# Mutating a minibinder against a Helicobacter DUF177 protein

The target, a DUF177 domain-containing protein from Helicobacter (possibly one domain of it): MRIEFRKITEKPKQIHLIYDNKQSEIMLENEYIELQGEIMRQDSKLVIFRGSIKGNLELICSLSGNEFDAKIDESLVLYFSDGIWESQSQSKAINSLDVIEFFDGFIDFDFVLTSELESIRLDYNIKE

The starting design, an 86-residue minibinder: MFFSLSNLNFLFFYRVKEEKGKYSLVKYRIRERKRPKINDEERKRLLKEFLSEIISYLEKLEDIADDEVAEYIREKISLLRELIAQ

A model of the two together, with the target as the first chain:
């Protein structure tokens, strides 16, 4: 699913996406992530997403090395840039390196969800 | 195509896809991993090393990108070099 940067205004737009095995070759049948929240323009190049990420993922415990099923339910804030985001010329309130940059005029939510999935898998995960 | 690169503290994601006969770089994402804290000097060193590795990768992508995308890649490389310098 893709959204044109030009069509995003300061008025919040609702986003509800489910990403699972039907959408992705890298996900197991029992895995899913659900992205739910709002997107809105923050300035001429910057769009913000505020919401939550929920789901069920099979992760590797960093202590034991064993697989385990993890429930994900966290708040999530993402920043999207229409082109290059210049860290030195922008507000220090936004971490310039963790801004997702797109170069074709679209926010590609397939990329967003894939990178969130890989980030979670590569983090330091501990079975509770 | 989706790619990831990592070191002990940082992740880099990018996607390259062909659309209507030209390559586009859809996304860059650099993120700090959730890990036990390390001292600030070591973190800064690891970041600079990682950014240098990303620049090398982007230079290879620049060679195969169409002109509009290659211009964006060159701008990004310039900004990353400034960040490495201070």
């Amino acid at each position: 699913m893709r959204i044109e940067f030009r069509k995003i205004t300061e008025k919040p737009k609702q986003i509800h996406l489910i990403y699972d095995n039907k959408q992705s070759e890298i996900m197991l049948e029992n895995e899913y992530i659900e992205l739910q929240g709002e997107i809105m323009r923050q300035d001429s190049k910057l769009v913000i997403f505020r919401g939550s990420i929920k789901g069920n993922l099979e992760l590797i415990c960093s202590l034991s090395g064993n697989e385990f099923d993890a429930k994900i339910d966290e708040s999530l804030v993402l920043y999207f840039s229409d082109g290059i985001w210049e860290s030195q010329s922008q507000s220090k309130a936004i971490n310039s390196l963790d801004v997702i940059e797109f170069f074709d005029g679209f926010i590609d939510f397939d990329f967003v969800l894939t990178s969130e999935l890989e980030s979670i898998r590569l983090d330091y995960n501990i079975k509770e | 195509m989706f790619f990831s690169l990592s070191n002990l503290n940082f992740l880099f994601f990018y996607r390259v896809k062909e659309e209507k006969g030209k390559y586009s770089l859809v996304k860059y994402r650099i993120r700090e991993r959730k890990r036990p804290k390390i001292n600030d000097e070591e973190r800064k060193r690891l970041l600079k090393e990682f950014l240098s590795e990303i620049i090398s990768y982007l230079e290879k992508l620049e060679d195969i990108a169409d002109d509009e995308v290659a211009e964006y890649i060159r701008e990004k490389i310039s900004l990353l070099r400034e960040l490495i310098a201070q």

The site combined a target helix bearing F111, S115, E116 and S119 with a stretch running from L97 to F103. The binder met it mainly with three strands, while its second helix reached target I84, E86, E101 and F103. Every structure and binding effect described here was computed, and none was measured.

## R33N

Binder R33, in the loop after the third strand, hydrogen-bonded to the backbone of target L122. With asparagine there, the design was predicted to bind worse. The model could not place it reliably on the target, perhaps because the shorter side chain could not reach that backbone.

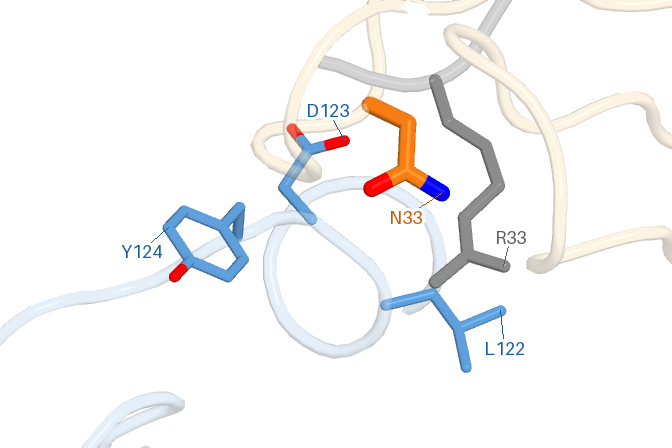
R33N overlaid on the earlier pose near target L122, D123 and Y124, with the old side chain gray, the new one orange and target residues blue. The close-ups each come from a single predicted structure, whose polar contacts are dashed; some don't hold up in repeat predictions, and the text doesn't count them.

## R31L

On the third strand, binder R31 hydrogen-bonded to target S119 and formed a salt bridge with D123. Leucine left predicted binding about the same and was not kept. It only grazed target S115 and S119, while binder R29 gained a hydrogen bond to the backbone of target V112. The arginine's polar contacts were apparently dispensable, or offset by that gain.

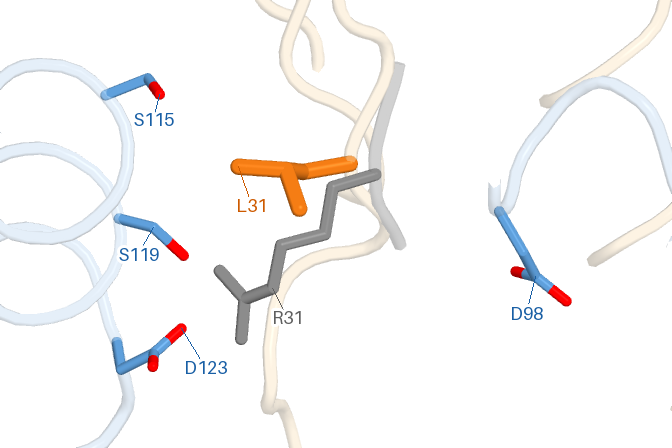
R31L beside target S115, S119 and D123.

## V26K

Binder V26, also on the third strand, lightly brushed target residues E101 to D104. The lysine variant was less likely to bind, by the model. No dependable pose emerged. Valine's branched side chain favors strands, so it may have been supporting the binder's shape.

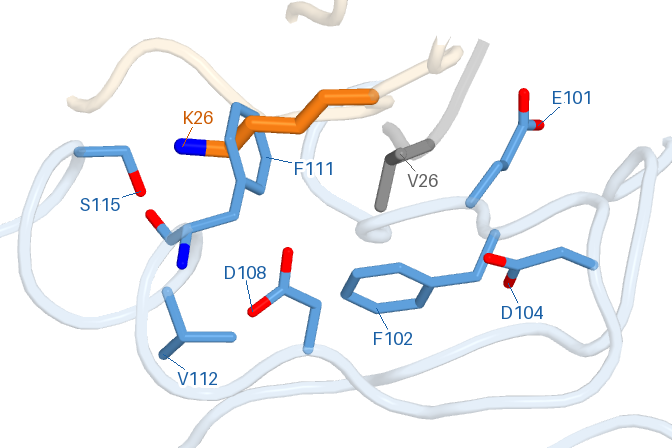
V26K overlaid on the earlier pose near target E101, F102 and D104.

## I30N

Binder I30 rested against target L97 from the third strand. Asparagine was predicted to bind worse. The complex became uncertain, plausibly because a polar amide is a poor partner for leucine.

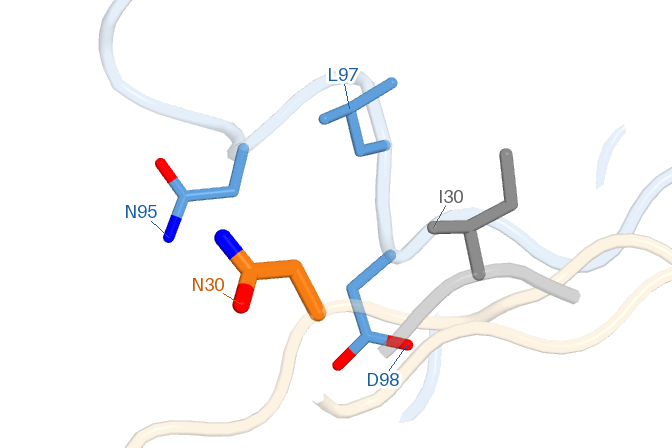
I30N overlaid on the earlier pose near target N95, L97 and D98.

## K27L

Binder K27, on the same strand, lay against target F102 and F111. The leucine variant was predicted to bind better and became the best design so far. It touched the same two rings, probably covering them without the cost of burying a charge. Elsewhere, binder P36 met target Y124, and binder R15 lost its salt bridge to target D110.

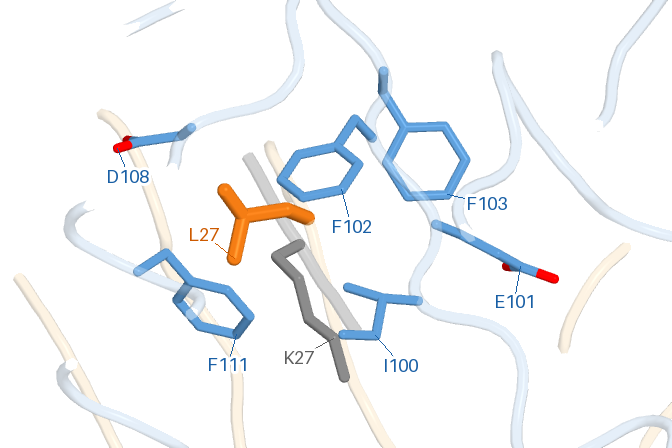
K27L beside target I100, F102 and F111.

## R15I

On the second strand, binder R15 still formed a salt bridge with target D108. Isoleucine made the design far less likely to bind, by the model. No trustworthy pose remained, suggesting that this acidic part of the target needed a positive partner.

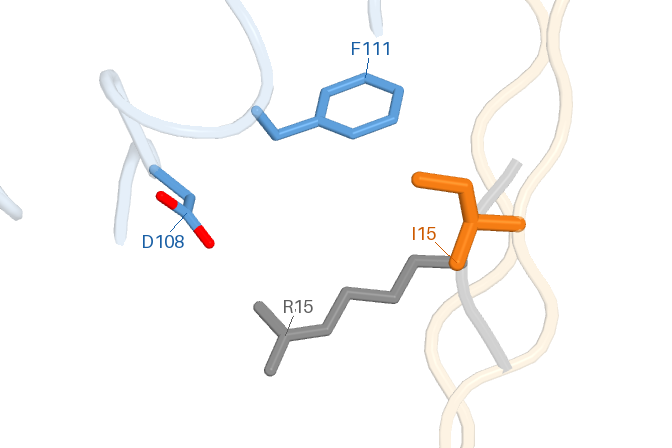
R15I beside target D108 and F111.

## E32D

Binder E32, on the third strand, had no lasting contact with the target. Predicted binding was far worse with aspartate. The model could not settle on a complex, and the contacts do not explain why. Aspartate is a poor strand former, so the binder's fold may have suffered.

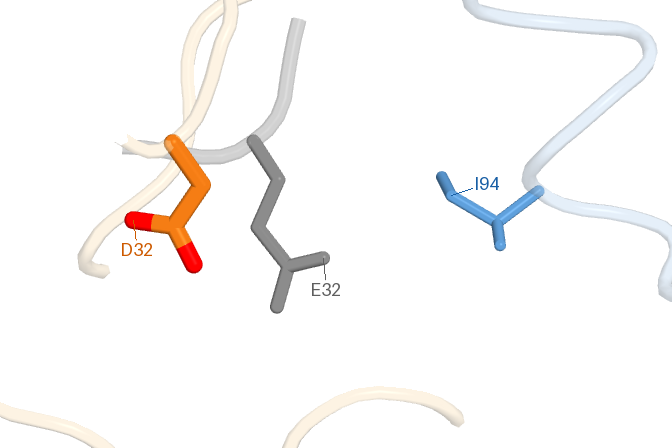
E32D overlaid on the earlier pose near target I94.

## K34R

Loop residue K34 of the binder formed a salt bridge with target E74, lay against D123, and hydrogen-bonded through its backbone to D123 and Y124. Arginine made little difference to predicted binding, so lysine stayed. R34 preserved those contacts and added a salt bridge to target D123. Either positive side chain seemed adequate.

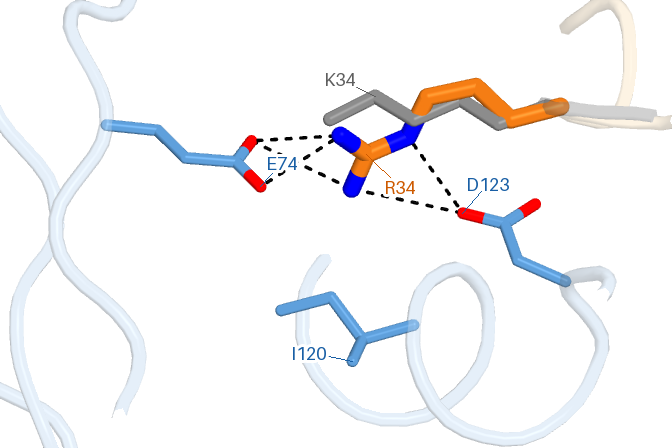
K34R beside target E74, I120 and D123.

## L25Q

Binder L25, on the third strand, leaned on target F103. With glutamine, the design was more likely to bind, by the model, and it became the best design so far. Q25 hydrogen-bonded to target D104, so a polar group may suit this edge of the site. The interface also adjusted: binder F2, F13 and R15 gained contacts with the target helix, while V26 and Y28 lost backbone hydrogen bonds to target F103 and E101.

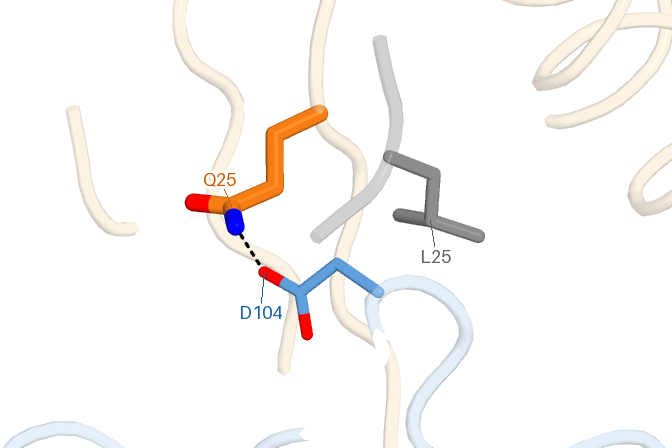
L25Q beside target D104, with the old binder overlaid on the new pose.

## R29I

From the third strand, binder R29 touched target I100 and F111, hydrogen-bonded to S115 and formed a salt bridge with E116. The isoleucine variant was predicted to bind worse. Of those partners it kept only I100. Arginine probably fitted because its long stem covered nonpolar surface while its charged tip reached the polar residues.

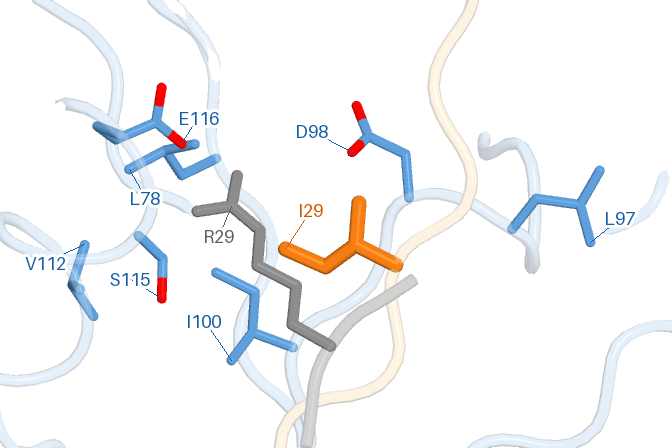
R29I beside target I100, S115 and E116.

## F13E

Binder F13, on the second strand, lay across target S115, E118 and S119. Glutamate made binding less likely, by the model. It hydrogen-bonded to target S115, but the pose shifted and binder F2 came away from target F111, T114 and S115. One hydrogen bond apparently could not replace the ring's broad contact, and the negative charge may have clashed with target E118.

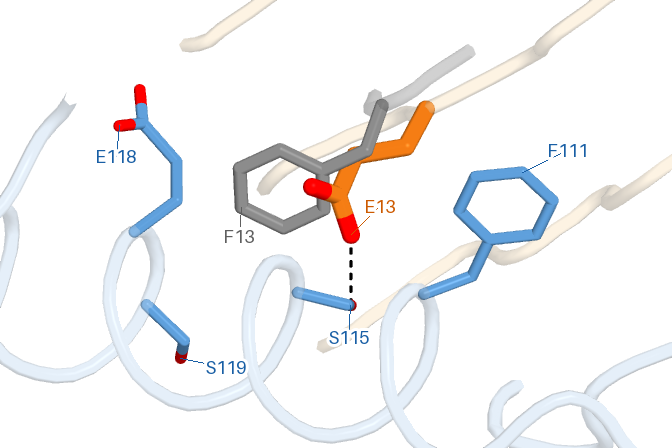
F13E beside target S115, E118 and S119.

## K76R

In the second helix, binder K76 formed a salt bridge with target E101. The design was predicted to bind worse with arginine. The bridge survived, but the binder shifted, pulling its F2 off target F111 and T114 and its L11 off S119. The bulkier tip may have required a different geometry.

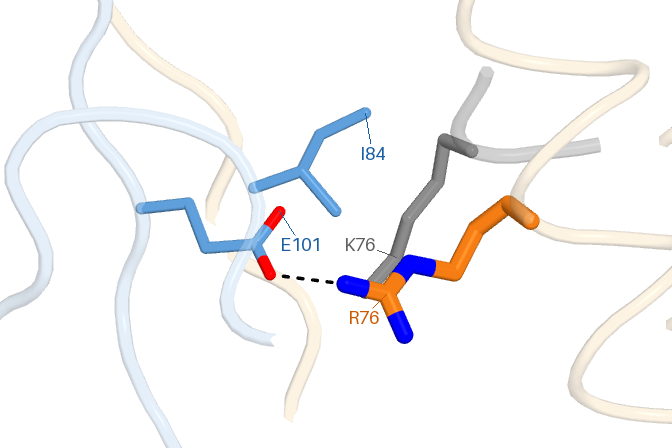
K76R beside target I84 and E101.

## L27F

Binder L27 now contacted target F102, D108 and F111. Phenylalanine was predicted to bind about equally well and was not carried forward. It touched target I100, F102 and F111, while binder Q25 lost its bond to target D104. Together with K27L, this suggested that nonpolar character mattered more here than exact shape.

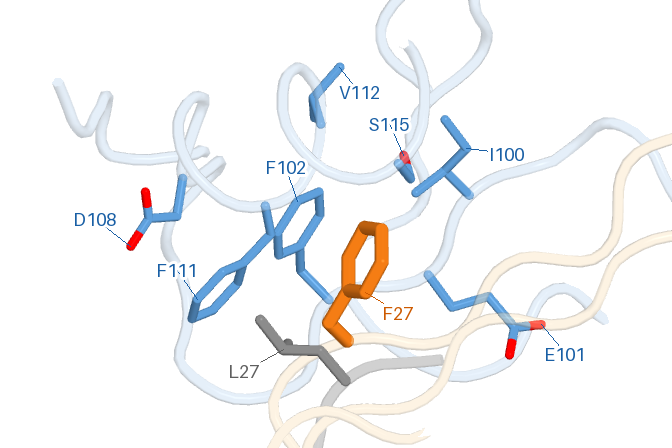
L27F beside target I100, F102 and F111.

## Y28N

Binder Y28, on the third strand, sat against target F103. The asparagine variant was far less likely to bind, by the model. Its placement was unreliable. A small polar residue may have given up both nonpolar contact and support for the strand.

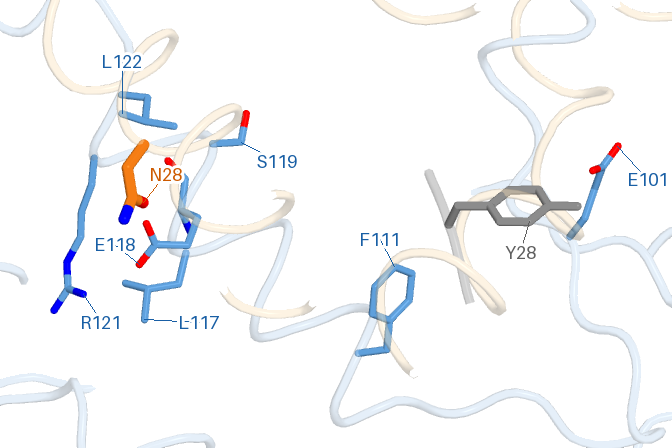
Y28N overlaid on the earlier pose near target E101 and F111.

## L79F

Binder L79, in the second helix, touched target E86. Phenylalanine improved predicted binding, giving a new best design so far. F79 had the same partner, and binder R43 gained a contact with target I94. The larger ring may have filled the space better, though the contacts offer little explanation.

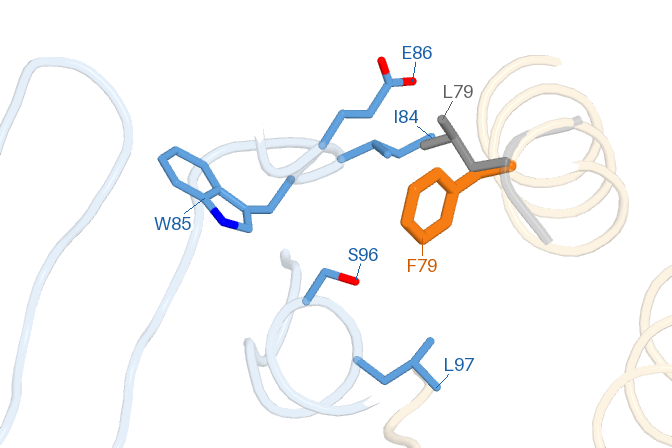
L79F beside target I84, E86 and L97.

## Y23I

Binder Y23, on the third strand, made no consistent target contact. With isoleucine, the design was predicted to bind far worse. No convincing pose was found. The contacts do not account for this, and an effect within the binder is only a guess.

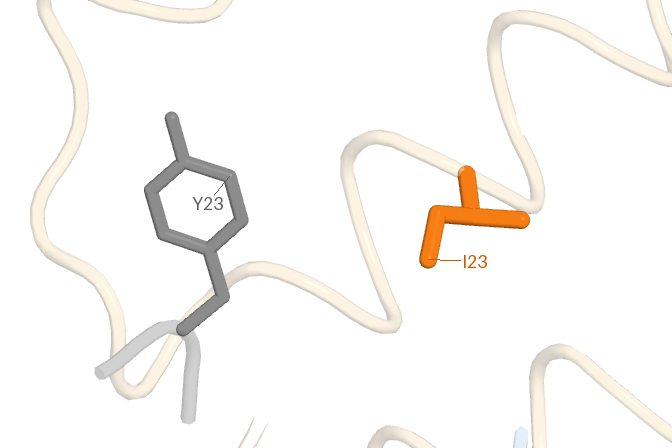
Y23I overlaid on the earlier pose, with no target residue close enough to draw.

## Y23I, Y28I and E75K

This variant combined three binder mutations. Y23 had no regular target partner, Y28 by now only skimmed target E101 and F111, and E75, in the second helix, touched target I84. The combination was predicted to bind better and became the best design so far.

I23 remained out of steady contact, I28 grazed target I100 and F111, and K75 still touched target I84. Binder Q25 lost its bond to target D104, and K34 let go of target D123. Isoleucine at 28 may have supported the strand where asparagine could not, and lysine may have suited the acidic target, but no single mutation can be credited. Y23I had been very unfavorable alone, so its predicted effect depended on context.

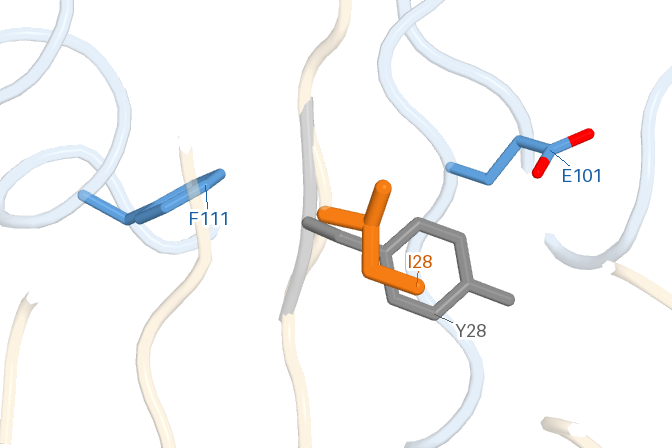
Y28I beside target E101 and F111.

## What this target wants from a binder

The best design overall carried Y23I, L25Q, K27L, Y28I, E75K and L79F. It was predicted to bind far better than the start, with a confidently modelled interface.

Its sequence: MFFSLSNLNFLFFYRVKEEKGKISQVLIRIRERKRPKINDEERKRLLKEFLSEIISYLEKLEDIADDEVAEYIRKKISFLRELIAQ

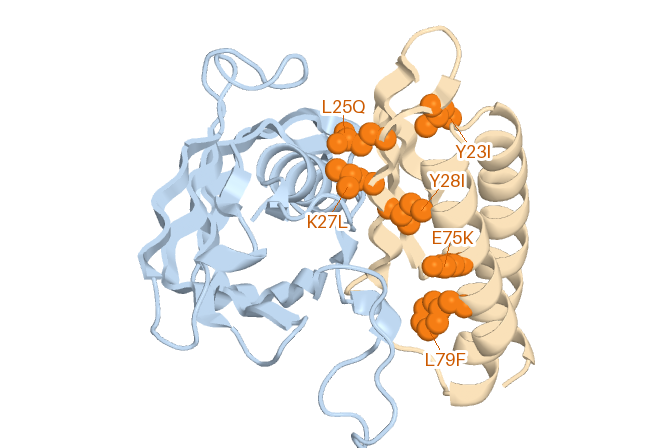
The final complex, with the target pale blue, the binder pale orange and side chains that differ from the start as orange spheres.

The predictions favored nonpolar side chains at the center of the interface: leucine or phenylalanine at binder position 27 against target F102 and F111, isoleucine at 30 against L97, and phenylalanine at 13 along the helix. Binder F2 and L11 also covered that helix but were never mutated. Phenylalanine was preferred to leucine at 79, as was glutamine at 25, although its hydrogen bond did not persist.

Around this center, the model favored long, positive side chains: binder R15 for target D108, R29 for S115 and E116, R33 for the backbone of L122, and lysine rather than arginine at 76 for E101. Position 34 accepted either lysine or arginine opposite target E74, and 31 tolerated leucine.

The predictions argued against removing the charge at binder 15 or 29, shortening 33, placing an acid at 13, or putting asparagine at 28 or 30. They also disfavored V26K, E32D and Y23I on its own, even though those positions had little or no contact with the target.